Client: The target is the nucleoside diphosphate kinase regulator from Oceanospirillaceae.

Target sequence: MSELPPIKVTELDIDRLEGMLDKTPYRGDASYDSLREELARAIVVKADEMPDDVVRMNSTVTFEVEESGRQFHLTLCYPHEIKGQPETLSIFAPIGSALLGLSVGQRIDWELPDTKHRHVKIIKVENPQPSN

Starting minibinder sequence: GKEMSDKEIIEFVRKFLNFRGEKDIRYAVKVVKEIVFNKNASERILINVEPIFQTLLLYLSEKNDPELEKEVKEYYEALQKRLERMRQ

Modelled complex:
């Protein structure tokens, strides 16, 4: 299926994501099978071992659609964290699922509803700050 | 217009999120608008529609269609307010 290497995911993120995918409304919904497969083959790491340039949950990601030069600056969130604030992106949106585990400089192919493919490049990853 | 059943909504969401074939963007906007303003829509249905809004907004931004993007953004804000009330 995938020719890409497995992504790295923190222990906390994989526990939360798999837990959500096993519950209503996500359980049994084939729409999320690609994400389930990515998580099933993911390399699980401790939070302090996660590289700083790799997208994790709650990373703020700057990415570019190369065809248009358009840049987006969005924070990757769980659905319950999205309360109408701008610049958030659900992990369950197709681009959100595709960004998880990518590193700065990496490109992915992103299919849009018009059946045309775009090339998305990761420009910057900003991770949440640990509390004191 | 004729309201979609929950089953039809879930099927629409599944096809849209997995993207298969050509899509009528204005039809998708109509569908999500109707769902968000349907007082009987369950939290389950509203949660399933949320990723469609984000996909539409990113697409409309990339295509540079600011009037439709503004319209969809207003519906998305309404969705978020409704979900927030349900989660309290």
């Amino acid at each position: 299926m995938s020719e890409l290497p497995p992504i790295k995911v923190t222990e906390l993120d994989i526990d939360r994501l798999e837990g959500m995918l096993d519950k209503t409304p996500y359980r049994g919904d084939a729409s999320y099978d690609s994400l389930r497969e990515e998580l099933a083959r993911a390399i699980v790491v401790k939070a302090d071992e996660m590289p700083d340039d790799v997208v994790r949950m709650n990373s703020t990601v700057t990415f570019e659609v190369e065809e248009s030069g358009r840049q987006f600056h969005l924070t990757l969130c769980y659905p319950h964290e999205i309360k109408g604030q701008p610049e958030t992106l659900s992990i369950f949106a197709p681009i959100g699922s595709a960004l998880l585990g990518l590193s700065v400089g990496q490109r992915i192919d992103w299919e849009l509803p018009d059946t045309k493919h775009r090339h998305v490049k990761i420009i910057k990853v900003e991770n949440p700050q640990p509390s004191n | 217009g004729k309201e979609m059943s929950d089953k039809e909504i879930i099927e629409f969401v599944r096809k849209f999120l997995n993207f298969r074939g050509e899509k009528d963007i204005r039809y998708a906007v109509k569908v999500v608008k109707e769902i968000v303003f349907n007082k009987n829509a369950s939290e389950r249905i509203l949660i399933n529609v949320e990723p469609i809004f984000q996909t539409l907004l990113l697409y409309l931004s990339e295509k540079n269609d600011p009037e439709l993007e503004k319209e969809v953004k207003e519906y998305y804000e309404a969705l978020q307010k409704r979900l927030e009330r349900m989660r309290q």

Consultant: All structures and binding effects discussed here are computed, not measured.

Client: What happens with R44H and E50Q in the binder's third helix, together with K81L in its fourth?

Consultant: This variant is predicted to bind more tightly and becomes the working design. Binder R44 lay against target T24 and P25, whereas H44 only grazes T24. Neutral Q50 settles against target I82, which E50 scarcely reached, and position 81 makes no lasting contact either way. Removing a charge beside a hydrophobic residue may help, but no single replacement can take the credit.

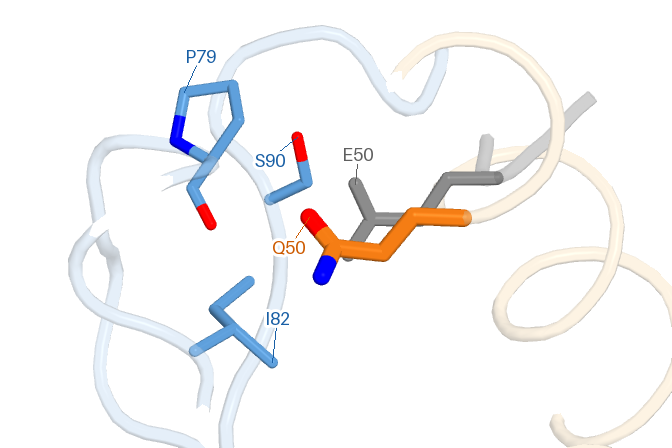
E50Q near target P79, I82 and S90, with the old side chain gray, the new one orange and target residues blue. Throughout, dashed lines are the polar contacts of just the one model drawn; a bond that most other predictions lack is treated as absent in the text.

Client: How about P51A and Q54H in the third helix, with V72A in the fourth?

Consultant: The modelled interaction gets much weaker, with no reliable pose. Binder P51 rested on target A93, while Q54 hydrogen-bonded to the backbone of target T88 and S90 and lay against L89. Binder V72 had no regular contact. Losing the glutamine's bonds is a plausible cause, though this combination cannot establish it.

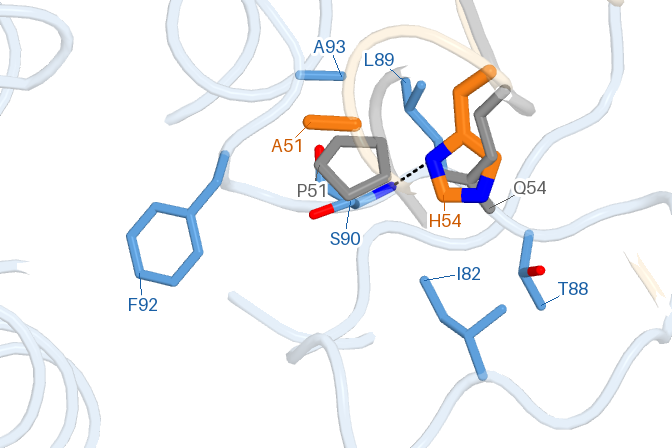
Q54H and P51A near target T88, L89, S90, F92 and A93.

Client: What does R20H do in the loop after the first helix?

Consultant: It is predicted to be tolerated, without a gain, so R20 stays. The arginine skims target P113 and T115, and the histidine also brushes E111 and L112. Such light contacts probably contribute little.

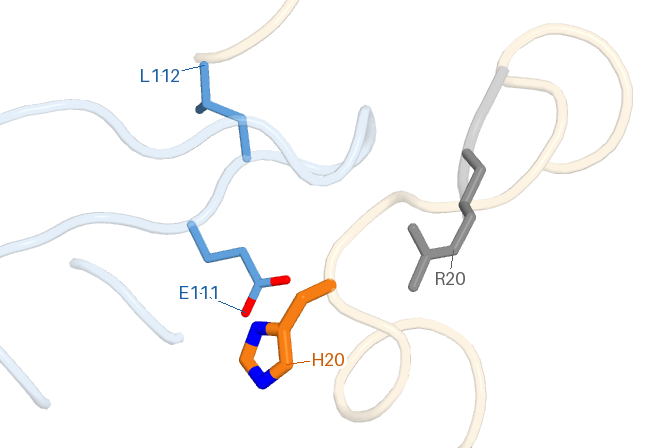
R20H beside target E111 and L112, with the old binder laid onto the new pose.

Client: And F16Y, in the first helix?

Consultant: Predicted binding is essentially unchanged, and F16 is retained. The phenylalanine only grazes target P113, and the tyrosine has no persistent contact, so its added hydroxyl apparently finds no partner.

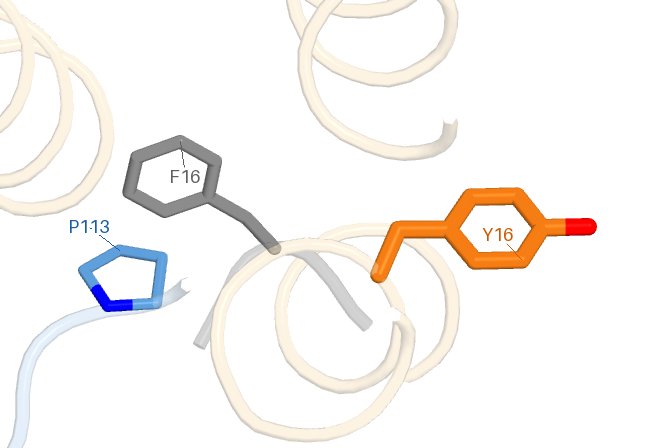
F16Y near target P113.

Client: What about Q54Y?

Consultant: That is predicted to be severely damaging, and no dependable pose emerges. Tyrosine lacks the amide with which binder Q54 engages the backbone of target T88 and S90. I infer that its bulky, hydroxyl-tipped ring finds no compensating fit, so the glutamine stays.

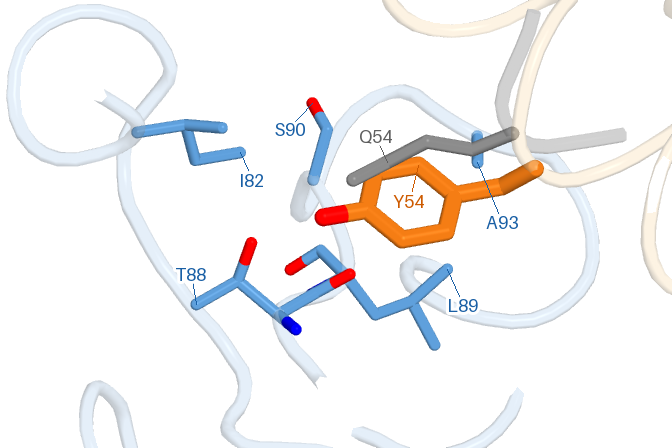
Q54Y near target T88, L89 and S90, with the variant laid onto the earlier design's pose.

Client: How does Y76H fare in the fourth helix?

Consultant: The variant is predicted to bind more weakly and is set aside. Binder Y76 touches target I82 and T88 only lightly, and the histidine version has no trustworthy pose. Those slight contacts do not explain the loss.

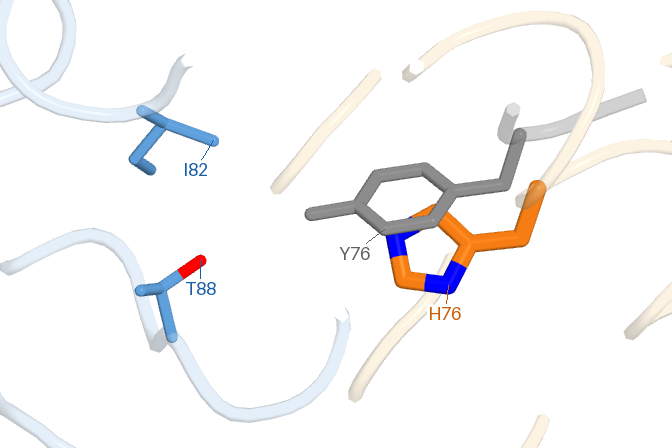
Y76H beside target I82 and T88.

Client: Suppose the third helix takes I47V, Q50M and E62P together?

Consultant: The modelled interaction becomes far weaker, and the binder cannot be placed with confidence. In the working design, I47 rests on target P79 and Q50 on target I82. Binder E62 lies against target V65, hydrogen-bonds to S68 and forms a salt bridge with R118. Proline cannot make those polar bonds and may distort the helix, although the other replacements could share the blame.

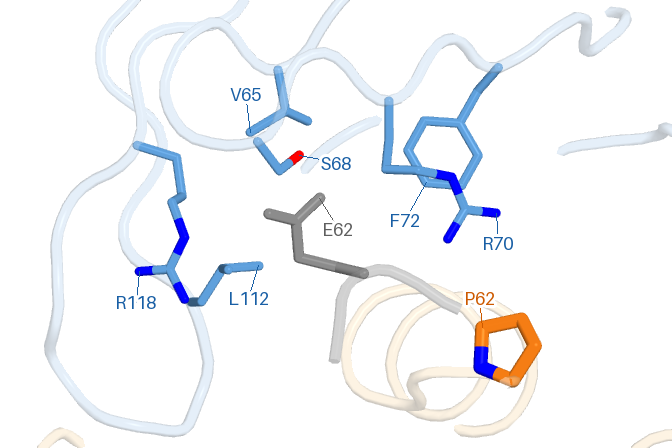
E62P near target V65, S68 and R118, with the variant laid onto the earlier design's pose.

Client: What comes of I10F in the first helix?

Consultant: It is predicted to be neutral and is not carried forward. Binder I10 scarcely reaches target P25 and D29. The larger phenylalanine leans on P25, and binder I25 regains contact with target P113, yet the extra packing brings no clear predicted benefit.

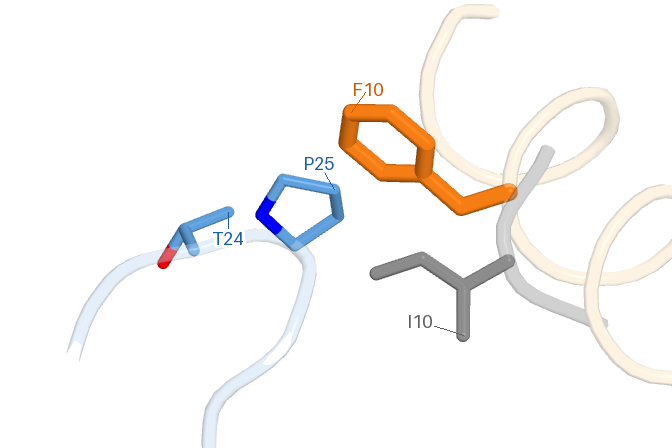
I10F beside target T24 and P25, with the old binder laid onto the new pose.

Client: And E84K in the fourth helix?

Consultant: This one is predicted to be damaging, with an uncertain pose, so E84 remains. The glutamate just brushes target K83. Reversing its charge could bring repulsion from that lysine, though so faint a contact makes the explanation tentative.

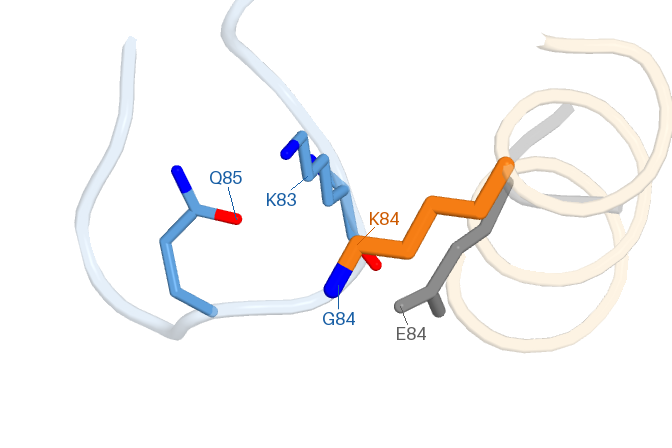
E84K near target K83, G84 and Q85, with the variant laid onto the earlier design's pose.

Client: What about F19E, in the loop after the first helix?

Consultant: The modelled interaction gets stronger, and E19 joins the working design. Binder F19 sat against target P113, whereas the glutamate has no stable target contact. Elsewhere, binder H44 now rests on target T24. Swapping a ring for a water-friendly side chain may let the binder settle differently, but the contacts give no direct explanation.

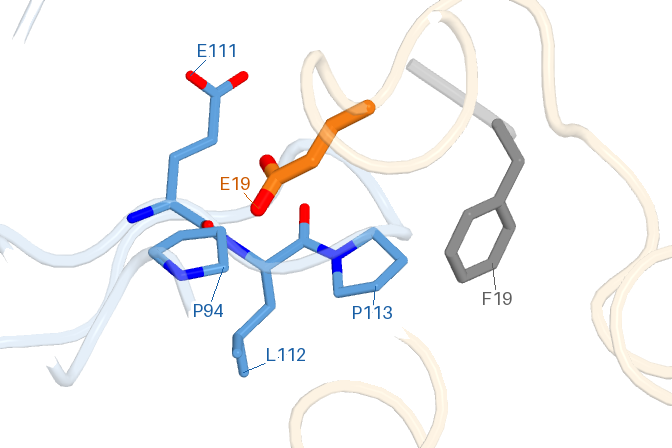
F19E near target P94, E111, L112 and P113, with the old binder laid onto the new pose.

Client: How does Q54R compare with that design?

Consultant: It is predicted to bind far more weakly, with no credible pose, and is dropped. Arginine can donate hydrogen bonds, but it is longer than glutamine and charged. It probably cannot reproduce the close fit of binder Q54 against the strand holding target T88, L89 and S90.

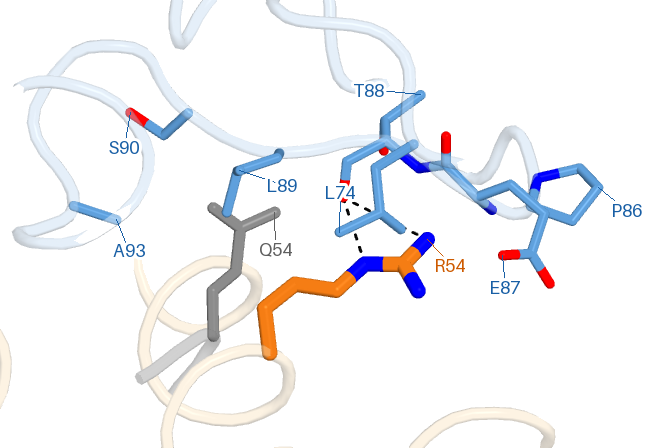
Q54R near target L74, T88, L89 and S90.

Client: What if the first helix takes R14L, L17Y and N18P?

Consultant: Together they are predicted to be damaging, so none is kept. Binder R14 loses its salt bridge to target D29, and the leucine merely brushes target S31. Binder Y17 and P18 reach target P94 and E111, respectively, where their predecessors had no steady contact. The lost charge pair or a proline in the helix might outweigh that packing, but the effects cannot be separated.

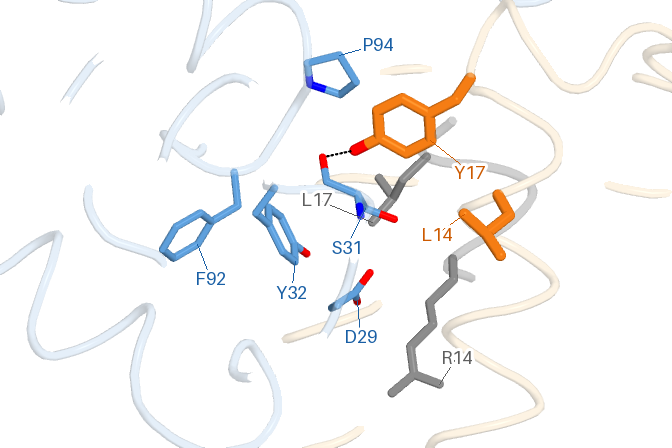
R14L and L17Y near target D29, S31, Y32 and P94.

Client: And Q54F?

Consultant: It is predicted to be tolerated, with about the same binding. The pose shifts, and binder F54 trades the glutamine's backbone hydrogen bonds for a hydrophobic cluster of target F63, F72, L74, I95 and W110. Binder K23 gains a backbone hydrogen bond with target P113, while the bridge from binder R14 to target D29 disappears. Burying a nonpolar ring seems to offset the losses, an option that tyrosine's hydroxyl or arginine's charge would make costly. The working design keeps Q54.

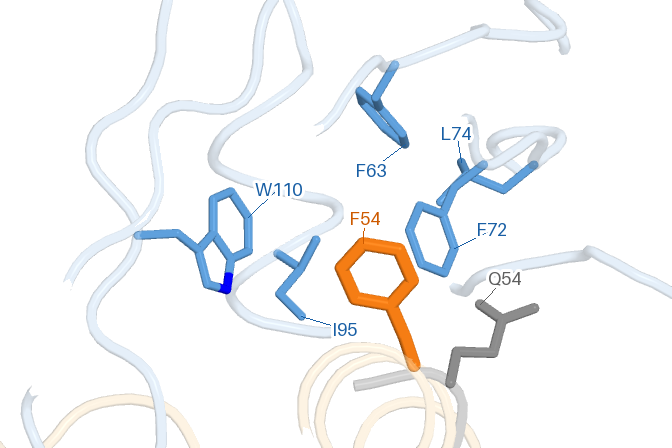
Q54F among target F63, F72, L74, I95 and W110, with the old binder laid onto the new pose.

Client: What does Y76T do?

Consultant: The modelled interaction weakens sharply and the pose is unresolved, so Y76 stays. The tyrosine only grazes target I82, which cannot account for this. Since histidine also fares poorly, the large ring may support the binder's own fold.

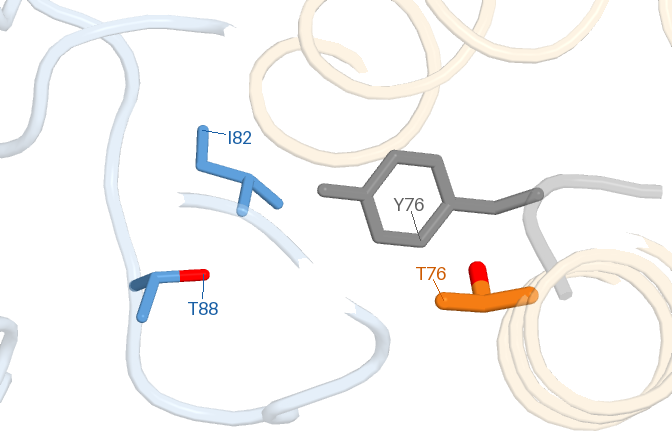
Y76T beside target I82 and T88.

Client: How about Q80R, also in the fourth helix?

Consultant: That variant is predicted to bind more weakly and is not adopted. Binder Q80 fits against target G84, whereas arginine just skims P86 in a shifted pose. Binder N18 gains a hydrogen bond to target Y32, but binder H44 and N48 leave target P25. The longer, charged side chain may sit poorly against the G84 loop.

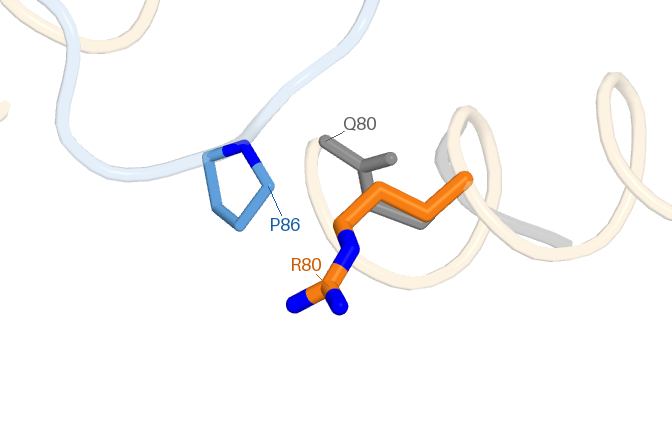
Q80R near target P86, with the old binder laid onto the new pose.

Client: And T55K in the third helix?

Consultant: It is predicted to be very damaging, leaving no convincing pose, and T55 is retained. The threonine lightly touches target A93 and P94. A long, charged lysine probably has neither room nor a partner on that nonpolar surface.

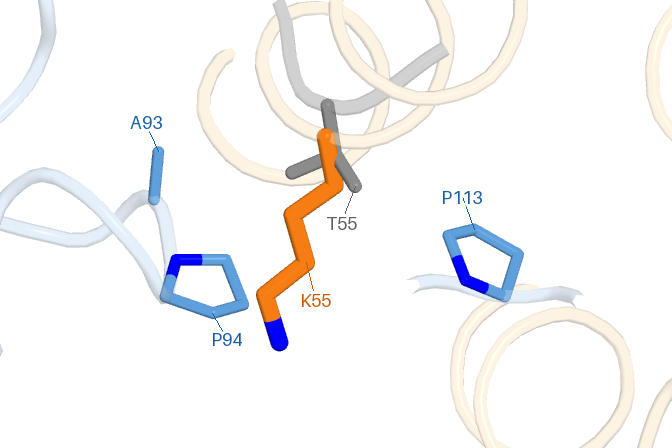
T55K near target A93, P94 and P113, with the variant laid onto the earlier design's pose.

Client: What does P51A do by itself?

Consultant: It is predicted to be strongly advantageous and enters the working design. Binder A51 rests on target F92 and A93, just as proline did. The differences lie elsewhere: binder N18 gains hydrogen bonds to the backbone of target A30 and S31, and binder R14 trades its bridge with target D29 for contact with A30. Alanine restores a backbone NH and suits a helix, so it may improve how the binder seats. This suggests that the earlier loss involving P51A came from Q54H or V72A, although the background also differed.

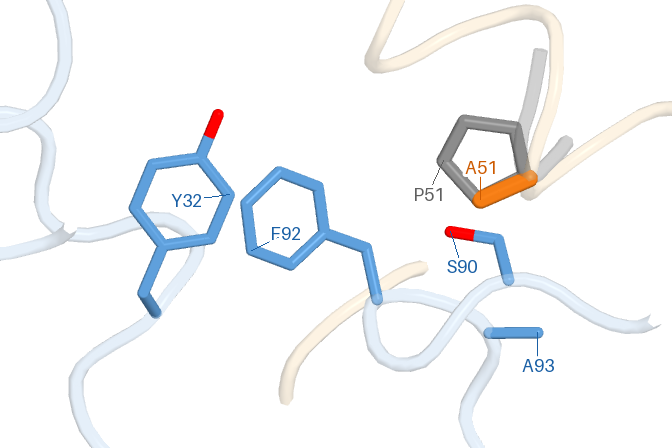
P51A beside target Y32, S90, F92 and A93.

Client: What about R20P in the loop, with E77K and Q80S in the fourth helix?

Consultant: The modelled interaction gets weaker, so these are left out. Binder R20 by now forms a salt bridge with target E111, which proline cannot keep. Binder S80 only brushes target K83 and G84, where glutamine fitted against G84, and position 77 has no lasting contact either way. New backbone bonds from binder G21 and K23 to target E111 and P113 apparently do not compensate, though no replacement can be singled out.

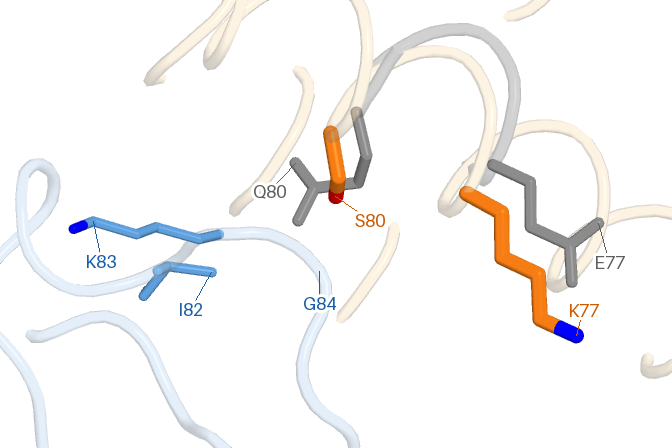
Q80S and E77K near target I82, K83 and G84.

Client: Which design comes out best overall?

Consultant: The one carrying R44H, E50Q, K81L, F19E and P51A. It is predicted to bind far more tightly than the starting design, and its modelled interface is confident.

Final sequence: GKEMSDKEIIEFVRKFLNERGEKDIRYAVKVVKEIVFNKNASEHILINVQAIFQTLLLYLSEKNDPELEKEVKEYYEALQLRLERMRQ

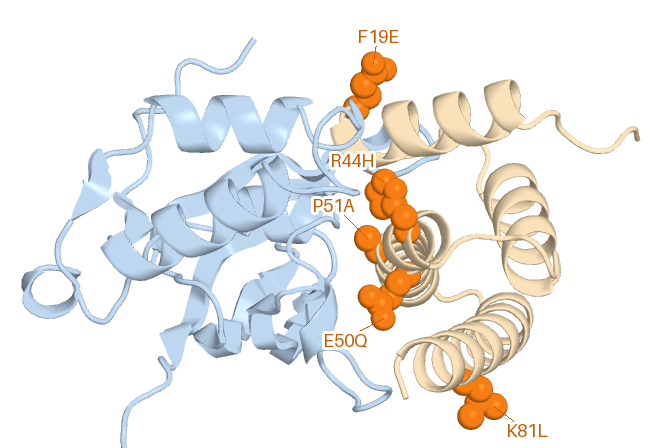
The whole final complex, with the target pale blue, the binder pale orange and side chains that differ from the start as orange spheres.

Client: So what does this target want from a binder?

Consultant: The predictions favor an interface built on the binder's third helix. It has alanine at 51 against target F92 and A93, a compact threonine at 55 against P94, and glutamine at 54 bonding to the backbone of T88 and S90. Phenylalanine is a comparable option at 54, in a shifted pose.

In the final model, hydrophobic binder L58 and Y59 cover the patch around target W110, while binder E62 pairs with target R118. Polar binder H44 and N48 bond to target D29 and Y32, binder N18 to the backbone around target S31, and binder R20 to target E111. Those roles rest mainly on modelled contacts rather than isolated replacements.

The predictions also favor glutamate over phenylalanine at binder position 19, and keeping the binder's Y76, Q80 and E84. They argue against tyrosine or arginine at 54, lysine at 55 or 84, arginine at 80, and histidine or threonine at 76. Every combination that introduces a proline also fares worse, though proline is never isolated as the cause.